Changing a minibinder against an ArpU family transcriptional regulator

A histidine, able both to form hydrogen bonds and to offer a flat ring, sat one helical turn from a phenylalanine at this site on the target, an ArpU family transcriptional regulator. The starting binder, 64 residues long, laid two helices across the pair. All structures and outcomes below were computed, and none was checked by experiment.

Target sequence: MAVQQAELFDEIDEQATRQAVRDFFFDDGFNKRTFSHILRKAGSGDIKSPSLSADGGFGGGGGNHNEDAFIAHTEYSRALNAVYDAINNCLSEESRVILKNRFVKREQVEDVKELLHISSNKSWHKSEKFACYEFSETIETAIAKYQVEELFPTFTIMKKATA

Starting binder: SKDEEEFEEMIENYFEVFKDYIKSFLKKRKKGKGVDIEEFIKNVEEYLEDFRQNIKNFIEFFLD

Here is the predicted structure of the unmutated complex.
Amino acid sequence: MAVQQAELFDEIDEQATRQAVRDFFFDDGFNKRTFSHILRKAGSGDIKSPSLSADGGFGGGGGNHNEDAFIAHTEYSRALNAVYDAINNCLSEESRVILKNRFVKREQVEDVKELLHISSNKSWHKSEKFACYEFSETIETAIAKYQVEELFPTFTIMKKATA
Amino acid sequence: SKDEEEFEEMIENYFEVFKDYIKSFLKKRKKGKGVDIEEFIKNVEEYLEDFRQNIKNFIEFFLD
């Protein structure tokens, strides 16, 4: 092809974008701005140290303690919904299956490959890379829609352009 | 199943956080502090909509 895809947009670093999406989903909650962290904060709701409730009863807590917890839980709940919305809005069914079964549910790669009728590791990596790319696009829309930008890392990584 | 236990824990957490928020609002009102009723209702409505969406998504992603 004599003209590369200059008419589409700036050149995306697809491998870095894939890695950013993988890091988001496969971090075990050690870091903020990860799926496991969002899921824990939205699902279990334990975003406060038990020692913050050392006064014991409701009447002993700080004046804004429960309001702050409610606000934080609401933000993480919207963030969790943004992730689900982004996955559901990926156009490729193969991408949706990979994101749901491998990235969210942590099912084994071989089981997801069997589900998708993918026999080779090369084909798997190509499909996974495309799923990460699609997610990087749909998550940007979902983050804006749910107003949760501060809870997410940057997913679409651009190559440094040469002048 | 384990997914069903996680679903139940999510539901219990939503209600616990919601209950504590209501208690906090009532405590402020009882102490004579100024409260913004319209903001409170808006926050409750948004929380319940988030809850509805989380229920739907959990069922779709983990229980289907």

Each mutant was made from the running best and compared with it. Changed residues always belong to the binder.

1. Val17Ala shortened a first-helix residue that rested against target Phe70 and His73. The mutant was a poorer predicted binder and could not be placed with confidence. A lone methyl group probably covered too little of the two rings.

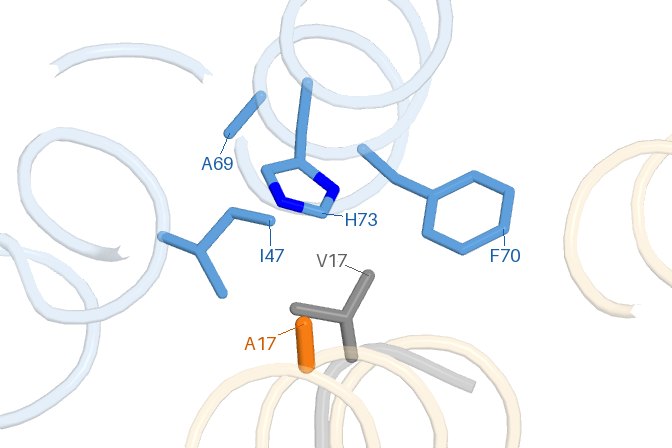
Val17Ala near target Phe70 and His73, with the old side chain gray, the new one orange and target residues blue. Each close-up shows one of several predicted models, with close polar atoms joined by dashes; the text counts only contacts that most of the models share.

2. Val17Glu put an acid against the same two rings. It was predicted to impair binding, and the pose was uncertain. Burying a carboxylate there would likely cost it its surrounding water.

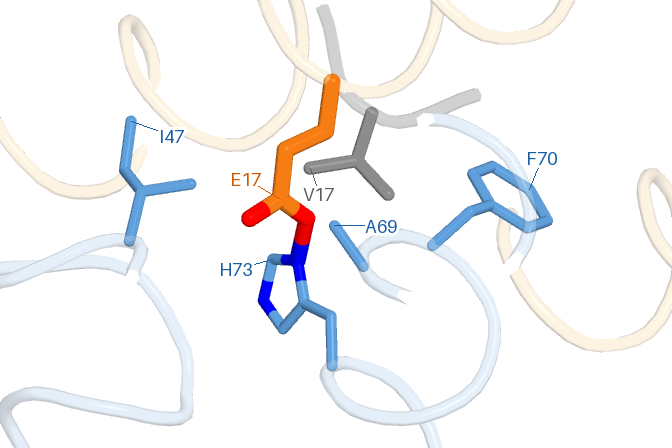
Val17Glu with target Ile47, Ala69, Phe70 and His73.

3. Gln53Lys + Asn54Lys altered the second helix, where Gln53 grazed target Asn81 and Tyr146, and Asn54 hydrogen-bonded to Asn81 and the Ser77 backbone. The calculation disfavored the pair and gave no reliable pose. Lysine cannot both donate and accept hydrogen bonds as an amide does, which may have mattered.

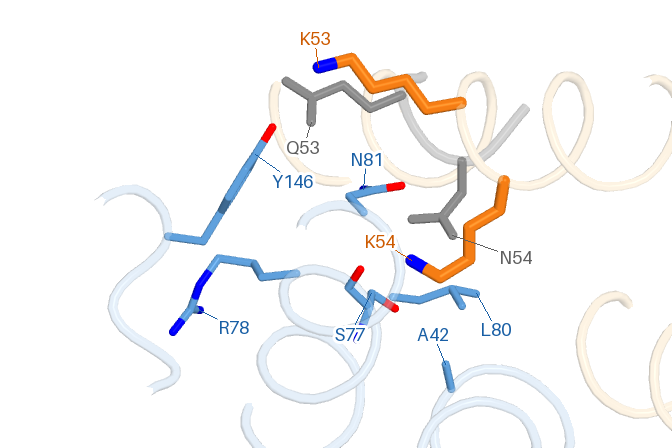
Gln53Lys + Asn54Lys with target Ser77, Asn81 and Tyr146.

4. Tyr21Phe + Asp50Glu + Asn57Leu + Phe62Tyr spanned both helices. On the target, Tyr21 touched Glu67 and Phe70, the Asp50 backbone and Asn57 bonded to Asn81, Asn57 also met Tyr84, and Phe62 touched Val104. The mutant was predicted to bind worse. Without a trustworthy pose, no single change could be blamed.

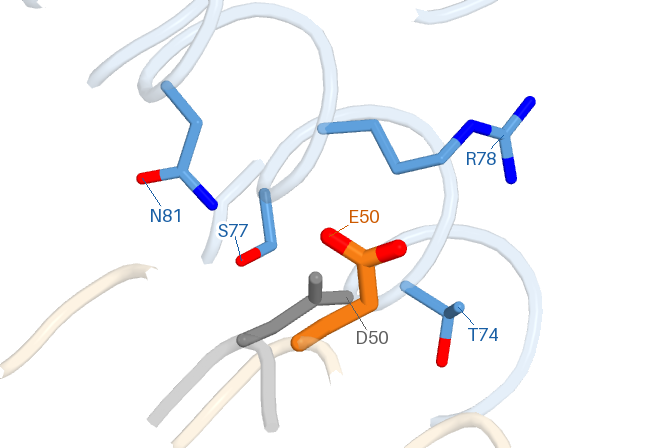
Asp50Glu with target Ser77, Arg78 and Asn81.

5. Met10Ser + Lys27Phe replaced a methionine that brushed target Gly43 and a lysine bonded to the backbone of target Gly59. This was a poorer predicted binder, with an unsettled pose. Phenylalanine's side chain could not supply that bond, although the smaller serine may also have mattered.

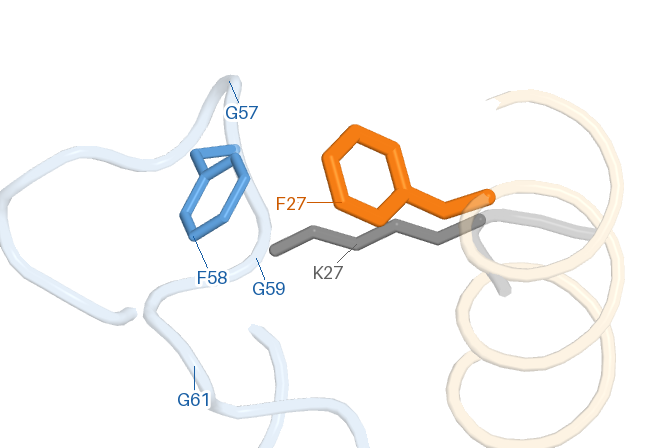
Lys27Phe with target Phe58 and Gly59.

6. Tyr47Trp enlarged a second-helix ring that lay against target Phe70 and His73 and hydrogen-bonded to the latter. It was predicted to improve binding greatly and became the running best. Tryptophan kept the Phe70 contact and the His73 bond, while binder Asn13 traded its own His73 bond for contact with target Ile47. The broader ring may have fitted better while still offering a polar group.

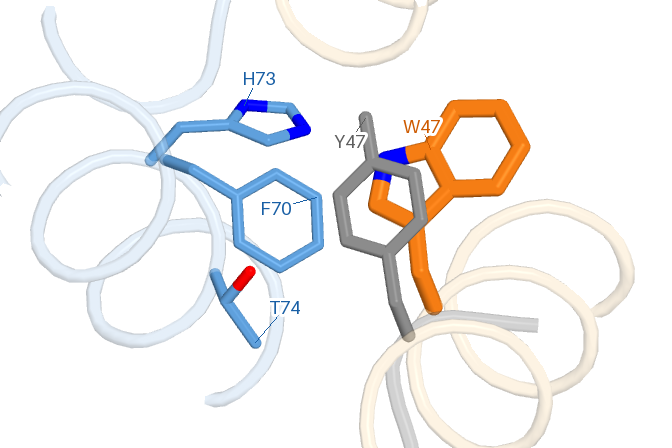
Tyr47Trp with target Phe70, His73 and Thr74.

7. Ser24His enlarged a first-helix residue that only skimmed target Asn66. The calculation disfavored it. Histidine leaned on Asn66 and bonded to the target's Gly63 backbone, but binder Asn13, Tyr21 and Lys28 each lost a contact. Its bulk may have nudged the helix aside.

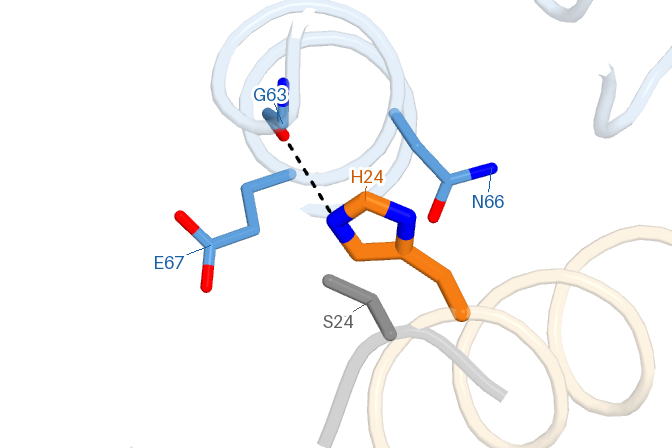
Ser24His with target Gly63, Asn66 and Glu67.

8. Phe58Ser removed a second-helix ring with no lasting target contact. The mutant was predicted to bind worse. Serine scarcely reached target Tyr84, and binder Gln53 lost a bond to target Asn81, although other contacts formed. The ring may have supported the binder's own fold.

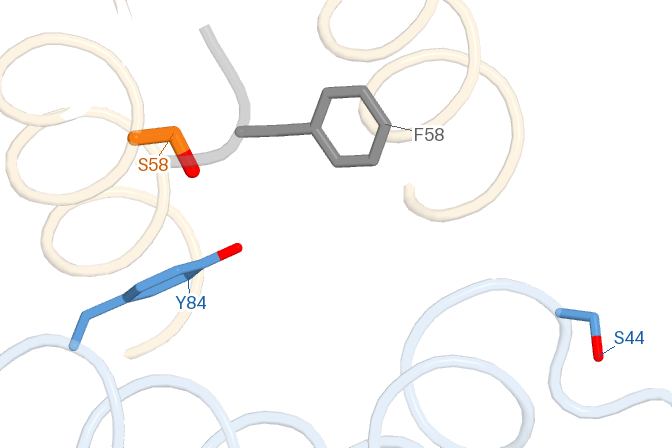
Phe58Ser with target Ser44 and Tyr84.

9. Val17Ile added one carbon to the side chain facing target Phe70 and His73. This better predicted binder became the running best. Isoleucine touched both rings, and binder Asp50 gained hydrogen bonds to target Ser77 and Asn81. Together with the alanine and glutamate results, this suggested a place for a well-filled nonpolar contact.

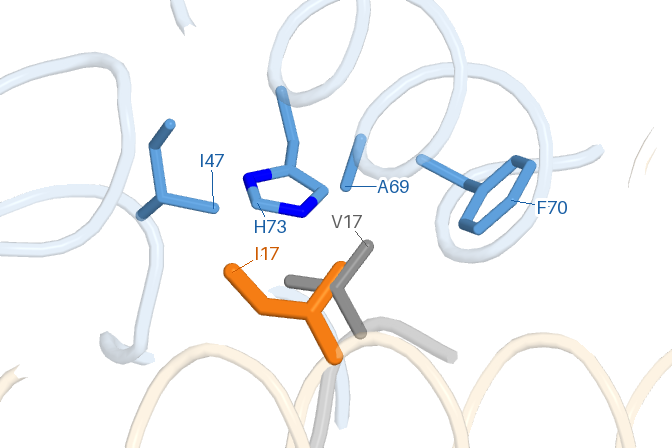
Val17Ile with target Ala69, Phe70 and His73.

10. Asn13Tyr + Tyr14Met + Asp50Val + Gln53Glu changed several polar contacts. On the target, Asn13 bonded to the Gly43 backbone, Tyr14 touched Gly43 and His73 and bonded to Ser77, Asp50 bonded to Ser77 and Asn81, and Gln53 grazed Asn81 and Tyr146. The combination was predicted to impair binding. Glu53 gained a bond to Tyr146, but the other three positions lost theirs, and binder Glu39 came close to target Glu67. Lost bonds and charge repulsion may both have contributed.

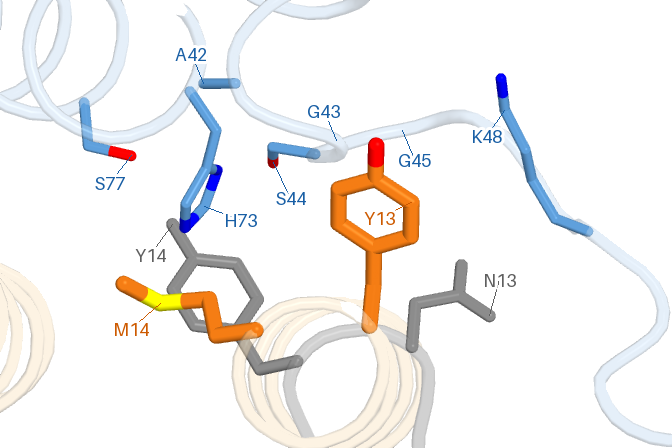
Asn13Tyr + Tyr14Met with target Ala42, Gly43, His73 and Ser77.

11. Asp20Gly + Asp50Ile removed two acids, the first touching target Asn66 and the second bonded to target Ser77 and Asn81. The calculation favored the pair, and both were carried forward. Backbone bonds to Asn66 and Asn81 survived, and isoleucine settled against target Ser77 and Arg78. Nonpolar contact may have suited that spot, but neither change was tried alone.

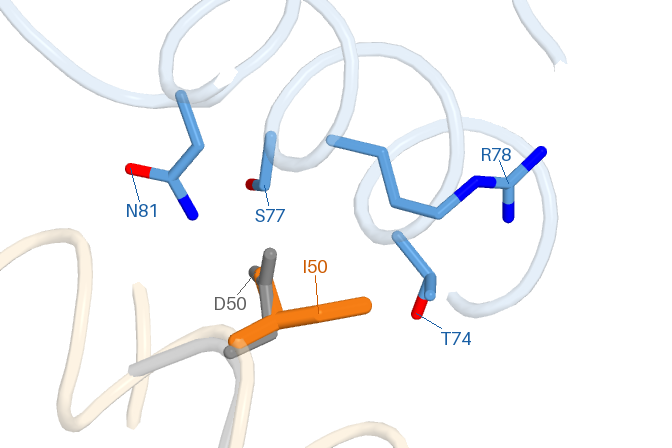
Asp50Ile with target Ser77, Arg78 and Asn81.

12. Phe62Tyr added a hydroxyl to a ring near the binder's end that lay against target Val104 and Lys105. Predicted binding was essentially unchanged, so the running best stayed. Tyrosine kept both contacts and bonded to target Tyr84, perhaps gaining no more than it gave up with water.

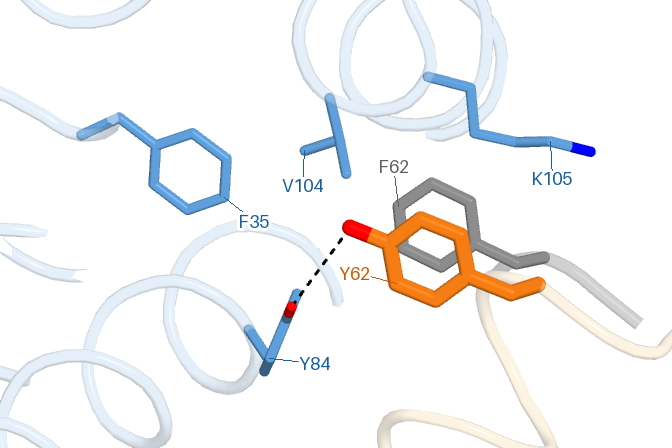
Phe62Tyr with target Tyr84, Val104 and Lys105.

13. Tyr14Trp + Lys28Glu + Asn43Leu + Asp64Tyr came next. On the target, Tyr14 touched Ala42, Gly43 and His73 and bonded to Ser77, Lys28 formed a salt bridge with Glu67, and Asn43 brushed Phe70; Asp64 had no stable partner. The mutant was a much poorer predicted binder. Trp14 bonded to the Ala42 backbone instead of Ser77, Leu43 met target Ile71, and Glu28 lost contact. The broken salt bridge was a plausible cause, though not an isolated one.

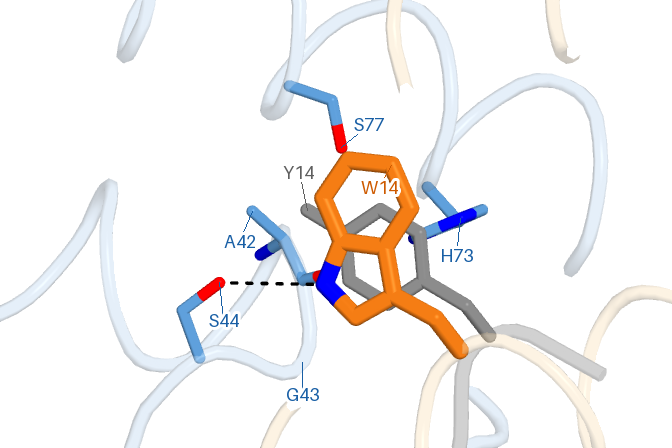
Tyr14Trp with target Ala42, His73 and Ser77.

14. Glu9Gly + Met10Ile + Phe18Tyr + Trp47Gln involved both helices. Glu9 had no regular partner, Met10 touched target Ser44, Phe18 grazed target Phe70, and Trp47 lay on Phe70 and bonded to target His73. The mutant was predicted to bind far worse and had no dependable pose. Given the earlier gain from tryptophan, losing that ring was the likeliest reason.

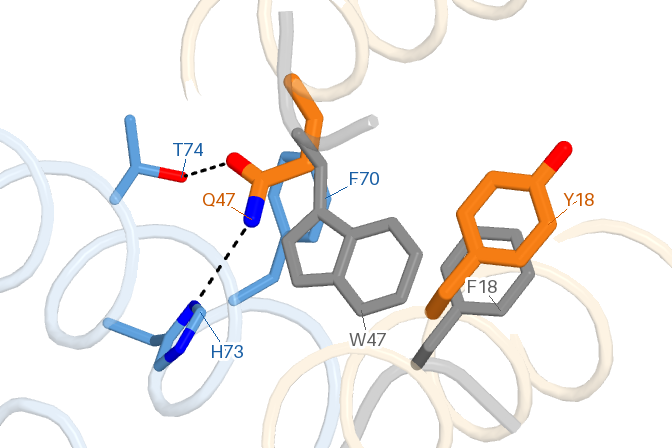
Phe18Tyr + Trp47Gln with target Phe70, His73 and Thr74.

15. Phe62Met swapped the ring on target Val104 and Lys105 for a flexible chain. The calculation strongly disfavored it. Methionine held no lasting contact. Since tyrosine had been tolerated, this patch seemed to need an aromatic ring, not just a nonpolar group.

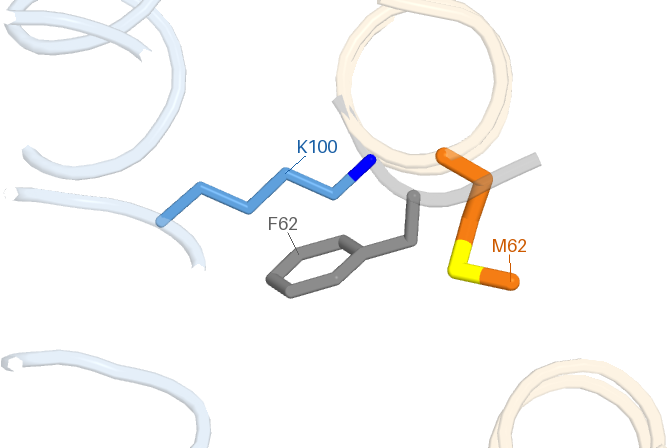
Phe62Met with target Lys100, the old binder overlaid on the new pose.

16. Asn13Phe replaced the amide bonded to the backbone of target Gly43. It was predicted to impair binding. The ring reached target Ala42, Gly43 and His73, but that bond vanished, as did the one between binder Trp47 and His73. As with tyrosine earlier, a ring here may have crowded the histidine.

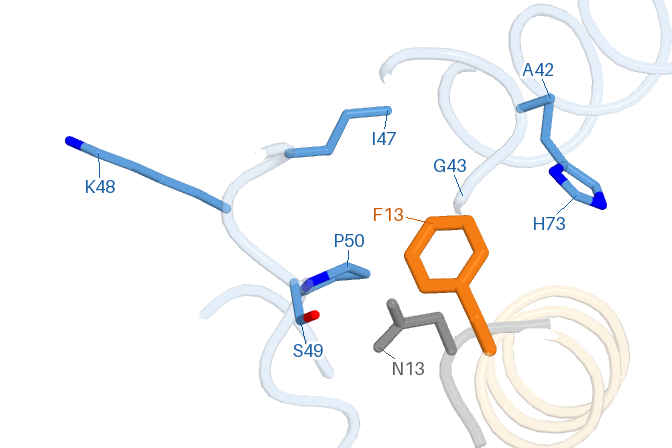
Asn13Phe with target Ala42, Gly43 and His73.

17. Glu5Lys + Glu9Asp + Lys23Glu + Phe51Gln changed four residues without persistent target contacts. The mutant was predicted to bind better and became the running best. Gln51 bonded to target Ser77 as binder Tyr14 let go of it, binder Glu6 bonded to target Ser44, and binder Trp47 gained contact with the His73 ring. The other three new side chains made little or no contact, so Gln51 was a plausible but unproven contributor.

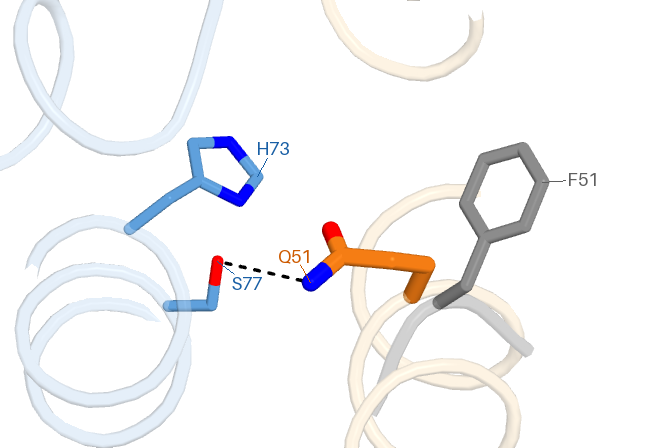
Phe51Gln with target His73 and Ser77.

18. Gly20Gln + Val44Ile + Ile50Asn + Gln51Asp mostly revisited earlier changes. On the target, the Gly20 backbone bonded to Asn66, Val44 skimmed Phe70, Ile50 lay against Ser77 and Arg78, and Gln51 bonded to Ser77. The set was predicted to impair binding severely. Asp51 bonded to both His73 and Ser77, but position 20 lost its backbone bond and position 50 its packing. The added polar contacts apparently did not compensate.

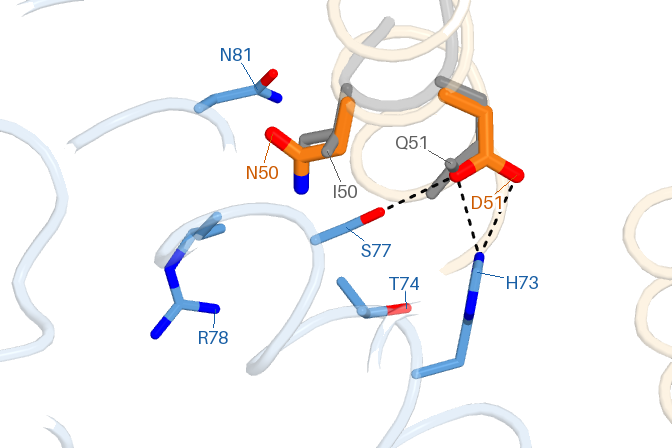
Ile50Asn + Gln51Asp with target His73, Ser77, Arg78 and Asn81.

19. Glu16Lys reversed a first-helix charge that had no steady partner on the target. The calculation found little difference, and the running best was kept. Lysine found no partner either, probably remaining in solvent.

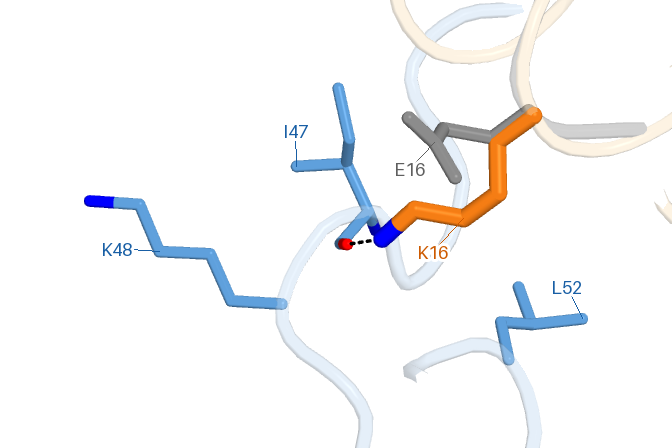
Glu16Lys with target Ile47, Lys48 and Leu52.

The overall best was mutant 17, carrying Glu5Lys + Glu9Asp + Val17Ile + Asp20Gly + Lys23Glu + Tyr47Trp + Asp50Ile + Phe51Gln. It was a far better predicted binder than the start, with a confidently modelled interface.

Final binder: SKDEKEFEDMIENYFEIFKGYIESFLKKRKKGKGVDIEEFIKNVEEWLEIQRQNIKNFIEFFLD

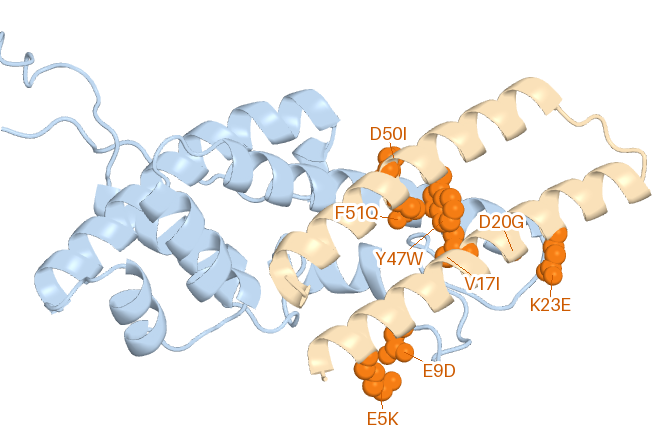
The final complex, with the target pale blue, the binder pale orange and side chains that differ from the start as orange spheres.

The predictions favored covering target Phe70 and His73 with tryptophan at binder position 47 and isoleucine at 17, and meeting target Val104 and Lys105 with an aromatic ring at 62. Single changes also supported keeping the small, polar Asn13 and Ser24, and Phe58 behind the interface.

With less direct evidence, they favored binder Ile50 against target Ser77 and Arg78, the amides of Gln51, Asn54 and Asn57 toward Ser77 and Asn81, and Lys28 opposite Glu67. Binder Tyr21 on target Phe70 and binder Phe61 on target Tyr84 remained part of the interface but were never changed alone. The calculations argued against shrinking or charging position 17, adding rings at 13 or 24, and removing the rings at 58 or 62.